Designing an antibody against a bacterial glutaredoxin

The target was a bacterial glutaredoxin: MIELYLSEHCPYCVKVRNAMEEMQIPYVLRPVIVRSETPIALELKGRGGKAQVPYLVDPDRNVEMYESDDIIDYVRKHSDALLSE

The starting antibody Fv, numbered sequentially along its heavy (H:) and light (L:) chains, was: VH: EVQLQESGPSLVKPSQTLSLTCSVTGDSVSSNDWSWIRKFPGNKLEYMGYIDIFGDTEYHPSLKSRISITRDTSKNQHYLQLSSVTTEDTATYYCANYRGTYWGEGTLVTVSA VL: DIVLTQSPATLSVTPGDSVSLSCRASQSIGKNLHWYQQKSHESPRLLIKYIQLLHSGIPSRFSGSGSGTDFTLSINSVETEDFGMYFCQQSLDDIRTFGGGTKLEIK

Predicted complex (target, then binder):
């Protein structure tokens, strides 16, 4: 199951959440407080290199990425596989 | 399909301002982040800066004092202005989306007396 | 600044050869590494995003691998249309940077 690092009010994160809802793809939410040192924000910085949202992790395919539109395109391209999991 | 086209002068004199236009079709200029990149003689690429969906900009630190990226949503265009040019600014200039999936054809700008 | 160092600067091959192009980052950039091709008189063309993900329309003879600081673009059985410049790009910084490029040329 894919994981998404998101902040509630970030417009780029809203775009990703809206796309996931439209595609009906389940995911694990990792909620980030931007510009904080919470455990999740530090985890994101360690994984991706910066504490920026949105961020995708697809562990089954060894994929990680920033950029809301890249994330949406990726999930759309792999939607059949992601829905079958 | 998104298409990008650069336009502007091919020759600019030293100390003048270089002004280029990127015309966008197939998408709204307000719906994406847009970038300017240049390629110097010798094949070096430099990412100059971008404008985001809020109209906020980020610029390469070496250019920050003389670069401006703006947009006009009614014309569906975005613009590059580079002030105080020298011969070292001679390059092929490209507009692209921030993601790098769409590029204009590029326009050669020569800075020469 | 994150510096990307590409090697070799030039690679001369015969069509049908398989090749690997190297890109090394001055610090870890995670998976934030992309590959572009630029042929003479053309705009850059995105080949691969995030180390290994082929962009739409890119032939499967192109592949990417690596992690952290060391990345490789591989071309299995080079075709005549593949000759040109290849650049890696990092996107960890908002102002992205490119490597110096590798020229793939016919032997």
């Amino acid at each position: 199951m894919i994981e998404l690092y998101l902040s509630e009010h970030c417009p780029y994160c809203v775009k990703v959440r809206n796309a996931m809802e439209e595609m009906q793809i389940p995911y694990v939410l990792r909620p980030v407080i931007v510009r904080s040192e919470t455990p999740i924000a530090l985890e994101l910085k360690g994984r991706g290199g910066k504490a920026q949202v949105p961020y995708l992790v697809d562990p089954d395919r060894n994929v990680e990425m920033y950029e809301s539109d890249d994330i949406i395109d990726y999930v759309r391209k792999h939607s059949d596989a992601l829905l079958s999991e | 399909e998104v298409q990008l086209q650069e336009s502007g002068p091919s020759l600019v004199k030293p100390s003048q301002t270089l002004s280029l236009t990127c015309s966008v079709t197939g998408d709204s200029v307000s719906s994406n982040d847009w970038s300017w990149i240049r390629k110097f003689p010798g094949n070096k690429l430099e990412y100059m800066g971008y404008i985001d969906i809020f109209g906020d900009t980020e610029y390469h630190p070496s250019l920050k004092s003389r670069i401006s990226i703006t947009r006009d949503t009614s014309k569906n265009q975005h613009y590059l202005q580079l002030s105080s040019v020298t011969t070292e600014d001679t390059a092929t200039y490209y507009c692209a989306n921030y993601r790098g999936t769409y590029w204009g054809e590029g326009t050669l700008v020569t800075v020469s007396a | 600044d994150i510096v990307l160092t590409q090697s070799p600067a030039t690679l001369s091959v015969t069509p049908g050869d398989s090749v690997s192009l190297s890109c090394r980052a001055s610090q870890s950039i995670g998976k934030n590494l992309h590959w572009y091709q630029q042929k003479s008189h053309e705009s850059p063309r995105l080949l691969i995003k995030y180390i290994q993900l082929l962009h739409s329309g890119i032939p499967s003879r192109f592949s990417g691998s690596g992690s952290g600081t060391d990345f490789t673009l591989s071309i299995n059985s080079v075709e005549t249309e593949d000759f040109g410049m290849y650049f890696c790009q990092q996107s960890l910084d908002d102002i992205r940077t490119f490597g110096g490029g590798t020229k793939l040329e016919i032997k």

All structures and binding outcomes here are predictions from modelled interfaces, not measurements.

The first variant changed H:threonine 101 to serine, at a CDR-H3 position with no steady target contact. Predicted binding was unchanged. Serine made no contact either, so the missing methyl group probably mattered little, and threonine stayed.

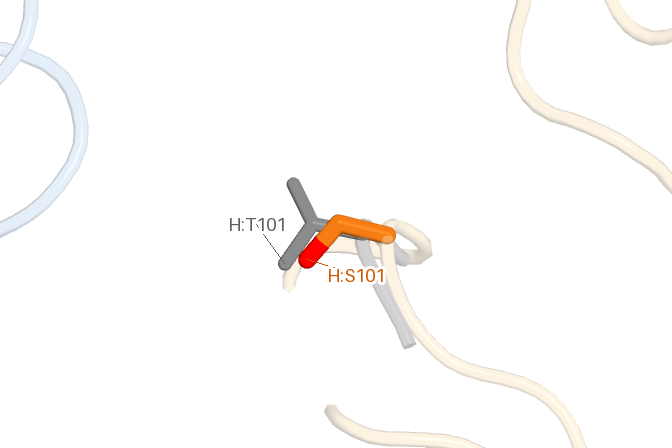
H:threonine 101 to serine, with no target residue near enough to draw; close-ups show old side chains in gray, new ones in orange and target residues in blue. These views use one predicted model apiece and draw its polar contacts as dashes; the description keeps to bonds found in a majority of the models.

In CDR-L2, a variant changed L:tyrosine 50 to arginine. The tyrosine packed against the target's Met65 and Asp70 and hydrogen-bonded to Asp70 and the Tyr66 backbone. The predicted effect was strongly negative. No reliable pose emerged, suggesting that a positive charge could not replace the ring, even beside an acidic residue.

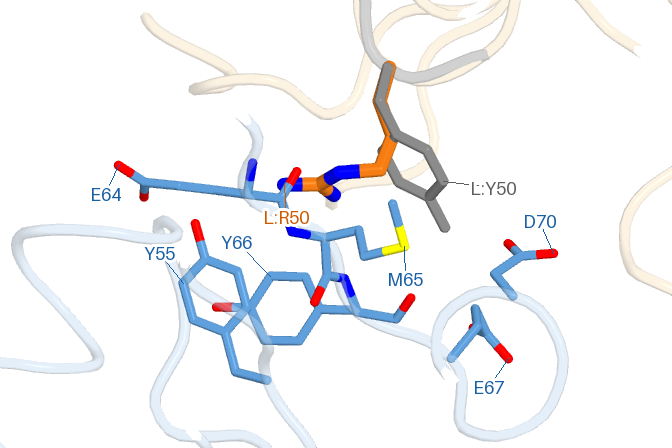
L:tyrosine 50 to arginine, overlaid on the earlier pose near target Met65, Tyr66 and Asp70.

The next variant paired L:tyrosine 50 to leucine with H:aspartate 33 to glutamate, in CDR-H1, where the aspartate only grazed target Tyr12. The modelled interaction became much weaker. The antibody could not be placed with confidence. Losing the ring was a plausible cause, but the pair could not be separated here, and both were dropped.

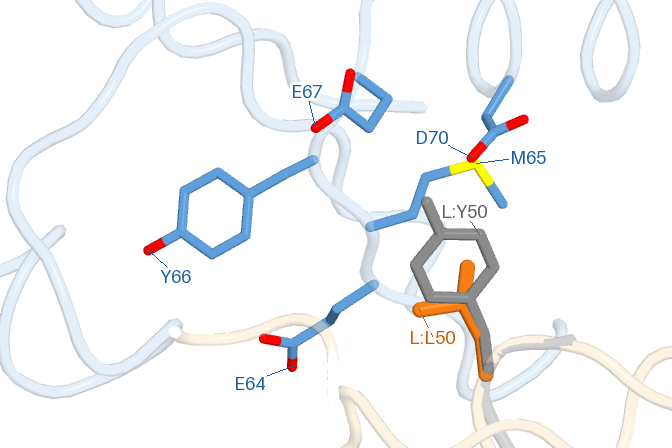
L:tyrosine 50 to leucine, overlaid on the earlier pose near target Met65, Tyr66 and Asp70.

Another mutation, H:tyrosine 98 to asparagine, replaced a CDR-H3 ring that rested against target Glu67. Predicted binding improved, making this the best design so far. Asparagine had no lasting contact, but H:Ile53 gained a backbone hydrogen bond to target Tyr12. The heavy chain may have settled differently, though the contacts did not fully explain the gain.

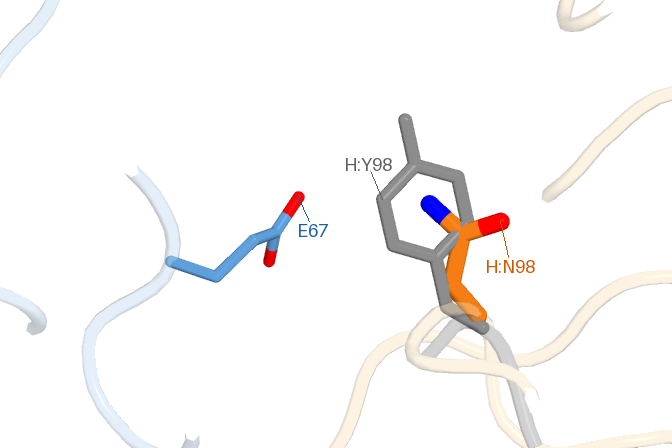
H:tyrosine 98 to asparagine, beside target Glu67.

On that background, L:tyrosine 50 to tryptophan altered the ring lying against target Met65 and Asp70. The modelled interaction got stronger, and the mutation was carried forward. Tryptophan packed along Met65, Tyr66 and Glu67 and still hydrogen-bonded to Asp70. L:Lys49 gained a salt bridge to Glu67, and H:Asp33 no longer sat near that like-charged residue, although L:Lys31 stopped packing on target Asn62. The broader ring probably covered this stretch better while still supplying a hydrogen-bond donor.

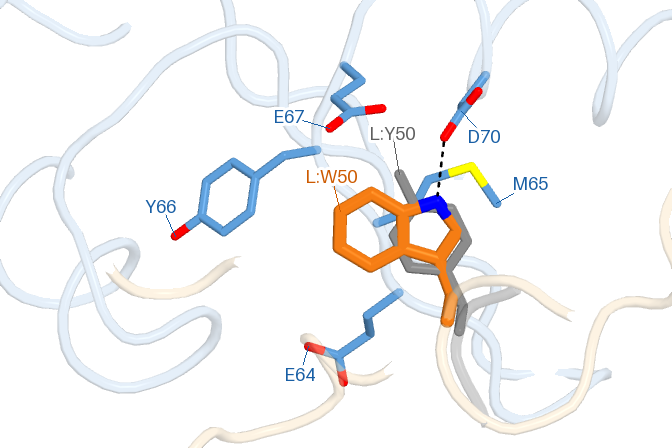
L:tyrosine 50 to tryptophan, with target Met65, Tyr66, Glu67 and Asp70.

L:tryptophan 50 to isoleucine was then combined with L:leucine 53 to isoleucine. The tryptophan covered target Met65 to Glu67, and the leucine lay against Val63 and Tyr74. Predicted binding fell sharply. With no dependable pose, neither mutation could be blamed alone, although removing the ring was the more drastic chemical change. Neither was kept.

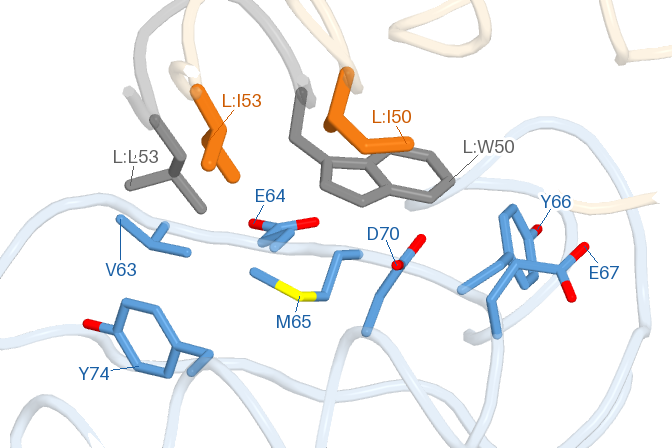
L:tryptophan 50 to isoleucine and L:leucine 53 to isoleucine, near target Val63, Met65, Asp70 and Tyr74.

In CDR-H3, H:arginine 99 to threonine replaced a residue that packed on target Asp69 and Asp70 and formed salt bridges with Asp70 and Asp73. The predicted effect was neutral, so arginine stayed. Threonine packed against Glu67 and Asp70, while L:Lys49 lost its salt bridge to Glu67. Arginine's charge apparently added little overall, perhaps because exposed charge pairs compete with water.

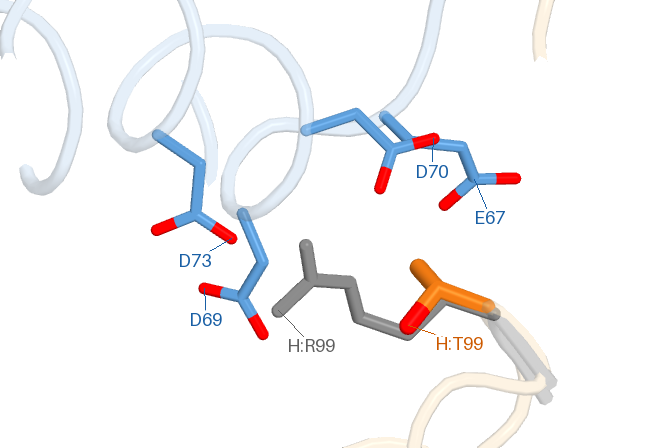
H:arginine 99 to threonine, with target Glu67, Asp69, Asp70 and Asp73.

H:aspartate 33 to glutamate was next tried alone. By now the aspartate both packed against and hydrogen-bonded to target Tyr12. Predicted binding stayed about the same, and the variant was set aside. Glutamate preserved the hydrogen bond, though H:Ile53 lost its packing on target Pro11 and its backbone bond to Tyr12. This tolerance pointed to L:Leu50 as the likelier culprit in the earlier pair.

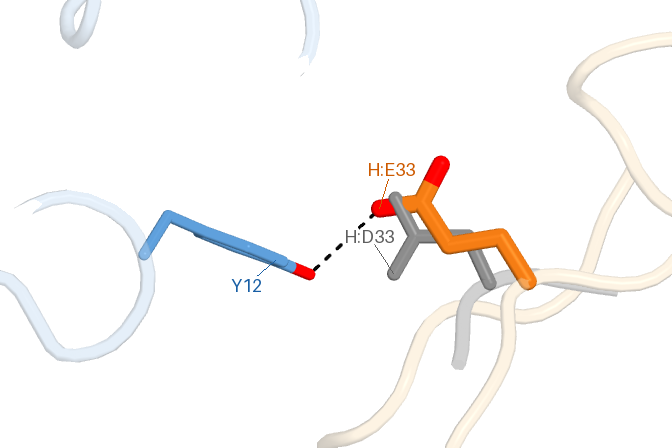
H:aspartate 33 to glutamate, beside target Tyr12.

The same partner of target Tyr12 was changed again with H:aspartate 33 to phenylalanine. The modelled interaction got weaker. Phenylalanine packed on Tyr12 without a hydrogen bond, and H:Ile53 lost the same contacts as with glutamate. The missing bond, or the ring's bulk, was therefore the likely cause.

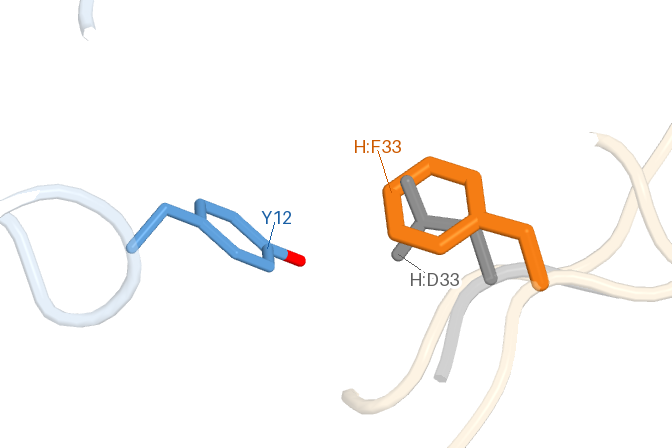
H:aspartate 33 to phenylalanine, beside target Tyr12.

In CDR-L1, L:lysine 31 to arginine changed a residue that hydrogen-bonded to the backbone of target Asn62 and leaned on Glu64. The modelled interaction held steady. Arginine reproduced those contacts, suggesting that either long, basic side chain could serve. Lysine was retained.

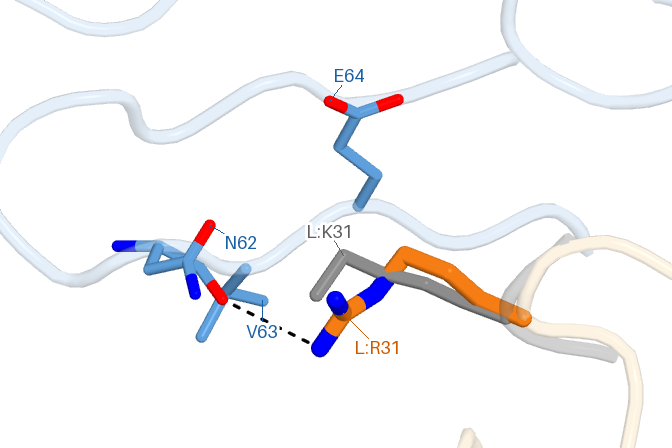
L:lysine 31 to arginine, with target Asn62, Val63 and Glu64.

A further variant joined H:arginine 99 to glutamine with L:glycine 30 to tyrosine. The arginine bridged to target Asp70 and Asp73, while the CDR-L1 glycine had no steady contact. The predicted effect was positive, and the pair entered the best design so far. Glutamine packed on Asp69 and hydrogen-bonded to Asp70 and Asp73. Tyrosine lay against target Gly48 and Gly49, while L:Lys31 lost its packing on Glu64. Glycines leave backbone exposed for a flat ring to cover, and an amide can bond to acids without carrying a charge, so either mutation could have contributed.

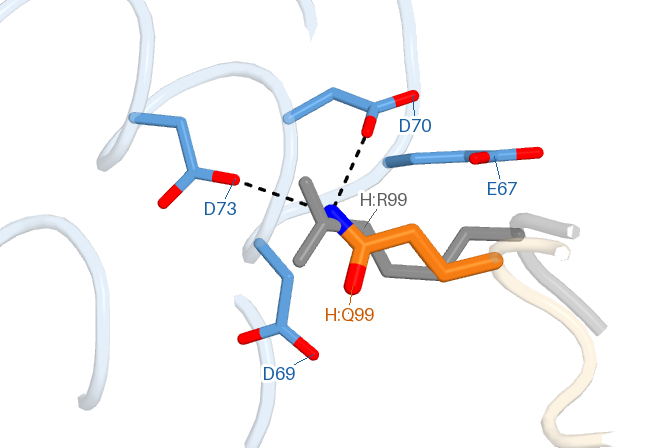
H:arginine 99 to glutamine, with target Glu67, Asp69, Asp70 and Asp73.

The ring over target Gly48 and Gly49 was then enlarged by L:tyrosine 30 to tryptophan. Predicted binding was essentially unchanged, and tyrosine stayed. Tryptophan kept the packing and added a hydrogen bond to the backbone of target Gly46. Either ring seemed sufficient to cover this patch.

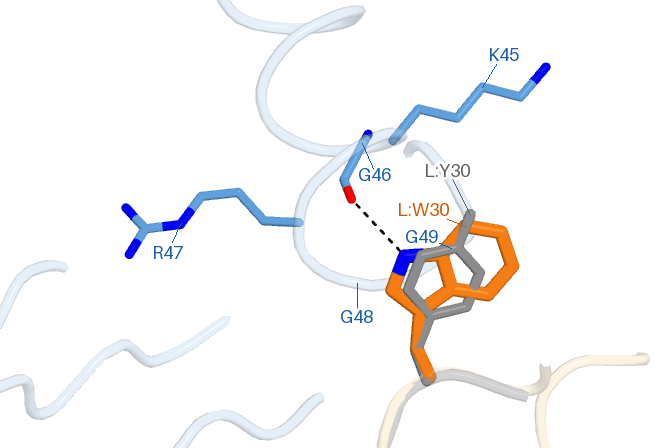
L:tyrosine 30 to tryptophan, near target Gly46, Gly48 and Gly49.

In CDR-H2, H:aspartate 52 to serine came together with H:phenylalanine 54 to arginine. The aspartate just brushed target Tyr12, and the phenylalanine packed on Pro11. The predicted effect was strongly negative. The pose shifted, and neither new residue held a contact. H:Asp33 lost its packing on Tyr12, and H:Ile53 lost its Pro11 contact and backbone bond to Tyr12. Replacing a nonpolar ring with a charge may have loosened this patch, but serine's share remained unknown.

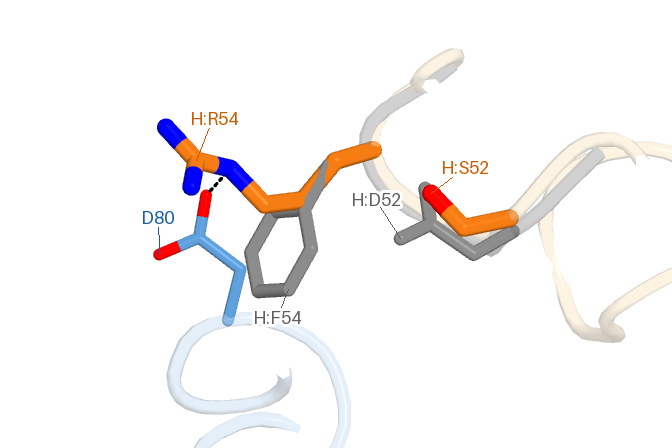
H:aspartate 52 to serine and H:phenylalanine 54 to arginine, with the old binder overlaid on the new pose near target Asp80.

L:tryptophan 50 to leucine was tested by itself, replacing the ring that spanned target Met65 to Glu67 and bonded to Asp70. The modelled interaction weakened greatly. Leucine touched only Met65. Other contacts went too: H:Gln99 with Asp73, L:Asn32 with Tyr66, and L:Lys49 with Glu67, which again lay close to the like charge of H:Asp33. Hydrophobicity alone seemed insufficient; a hydrogen-bonding ring probably also held its neighbours in position.

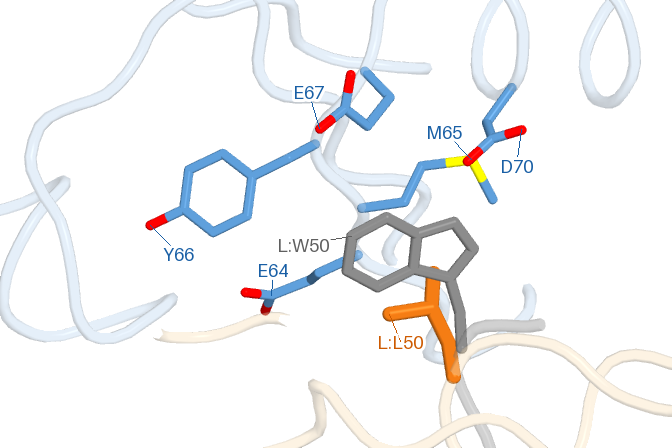
L:tryptophan 50 to leucine, with target Met65, Tyr66, Glu67 and Asp70.

Back in CDR-L1, L:asparagine 32 to alanine shortened a side chain that hydrogen-bonded to the backbone of target Gly48 and packed on Tyr66. Predicted binding was reduced. Alanine, probably too short to reach, kept neither contact, and new packing of L:Tyr30 on target Arg47 did not compensate.

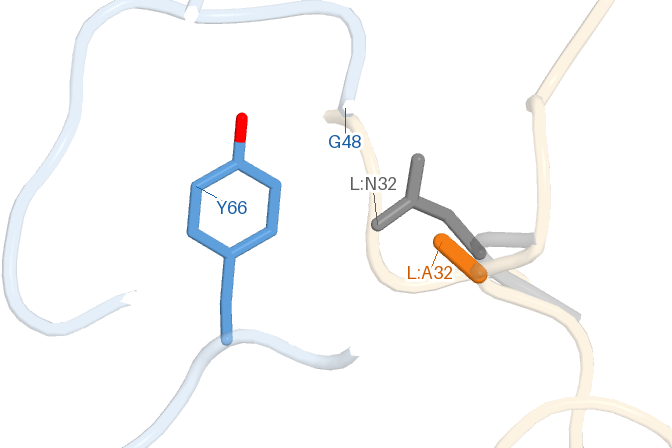
L:asparagine 32 to alanine, with target Gly48 and Tyr66.

L:asparagine 32 to aspartate swapped that same amide, between target Gly48 and Tyr66, for a similarly sized acid. The predicted effect was negative. Aspartate only skimmed Gly48, Lys50 and Tyr66, while L:Tyr30 again reached Arg47. Together with alanine, this suggested that the position needed the amide's hydrogen-bond donor, which both replacements lacked.

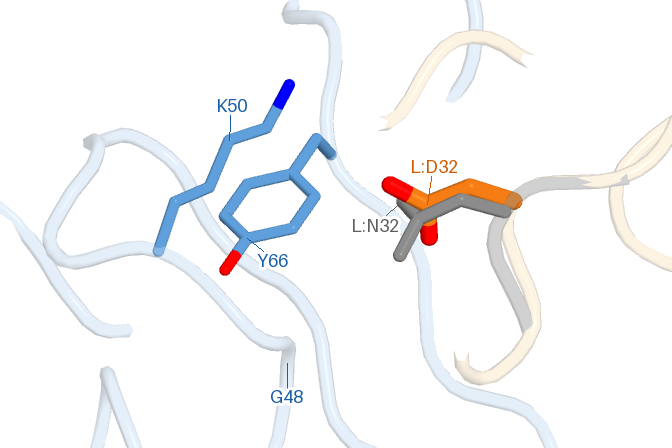
L:asparagine 32 to aspartate, with target Gly48, Lys50 and Tyr66.

The best design overall carried H:tyrosine 98 to asparagine, H:arginine 99 to glutamine, L:glycine 30 to tyrosine and L:tyrosine 50 to tryptophan. Its interface was modelled with confidence, and its predicted binding was far stronger than at the start.

Its sequence was: VH: EVQLQESGPSLVKPSQTLSLTCSVTGDSVSSNDWSWIRKFPGNKLEYMGYIDIFGDTEYHPSLKSRISITRDTSKNQHYLQLSSVTTEDTATYYCANNQGTYWGEGTLVTVSA VL: DIVLTQSPATLSVTPGDSVSLSCRASQSIYKNLHWYQQKSHESPRLLIKWIQLLHSGIPSRFSGSGSGTDFTLSINSVETEDFGMYFCQQSLDDIRTFGGGTKLEIK

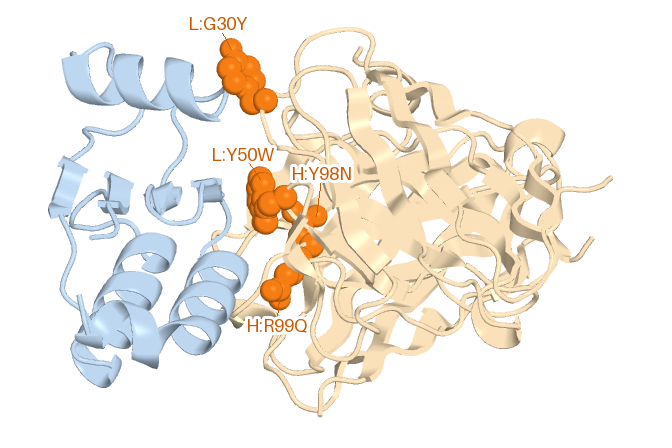
The final complex, with the target pale blue, the binder pale orange and side chains differing from the start as orange spheres.

Above all, the predictions favored a hydrogen-bonding aromatic at L:50, preferably tryptophan, against target Met65 to Glu67 and Asp70. They favored an amide at L:32 for the Gly48 backbone, and accepted either tyrosine or tryptophan at L:30 over Gly48 and Gly49. At target Pro11 and Tyr12, they supported an acidic hydrogen-bond partner at H:33 beside the nonpolar H:Ile53 and H:Phe54. Asparagine was preferred to tyrosine at H:98, and H:99 needed no positive charge to face the target's aspartates. L:Lys49 and L:Arg96 supplied salt bridges to that acidic region, though neither was varied. The changes to avoid were aliphatic residues or arginine at L:50, alanine or aspartate at L:32, phenylalanine at H:33, and serine at H:52 combined with arginine at H:54.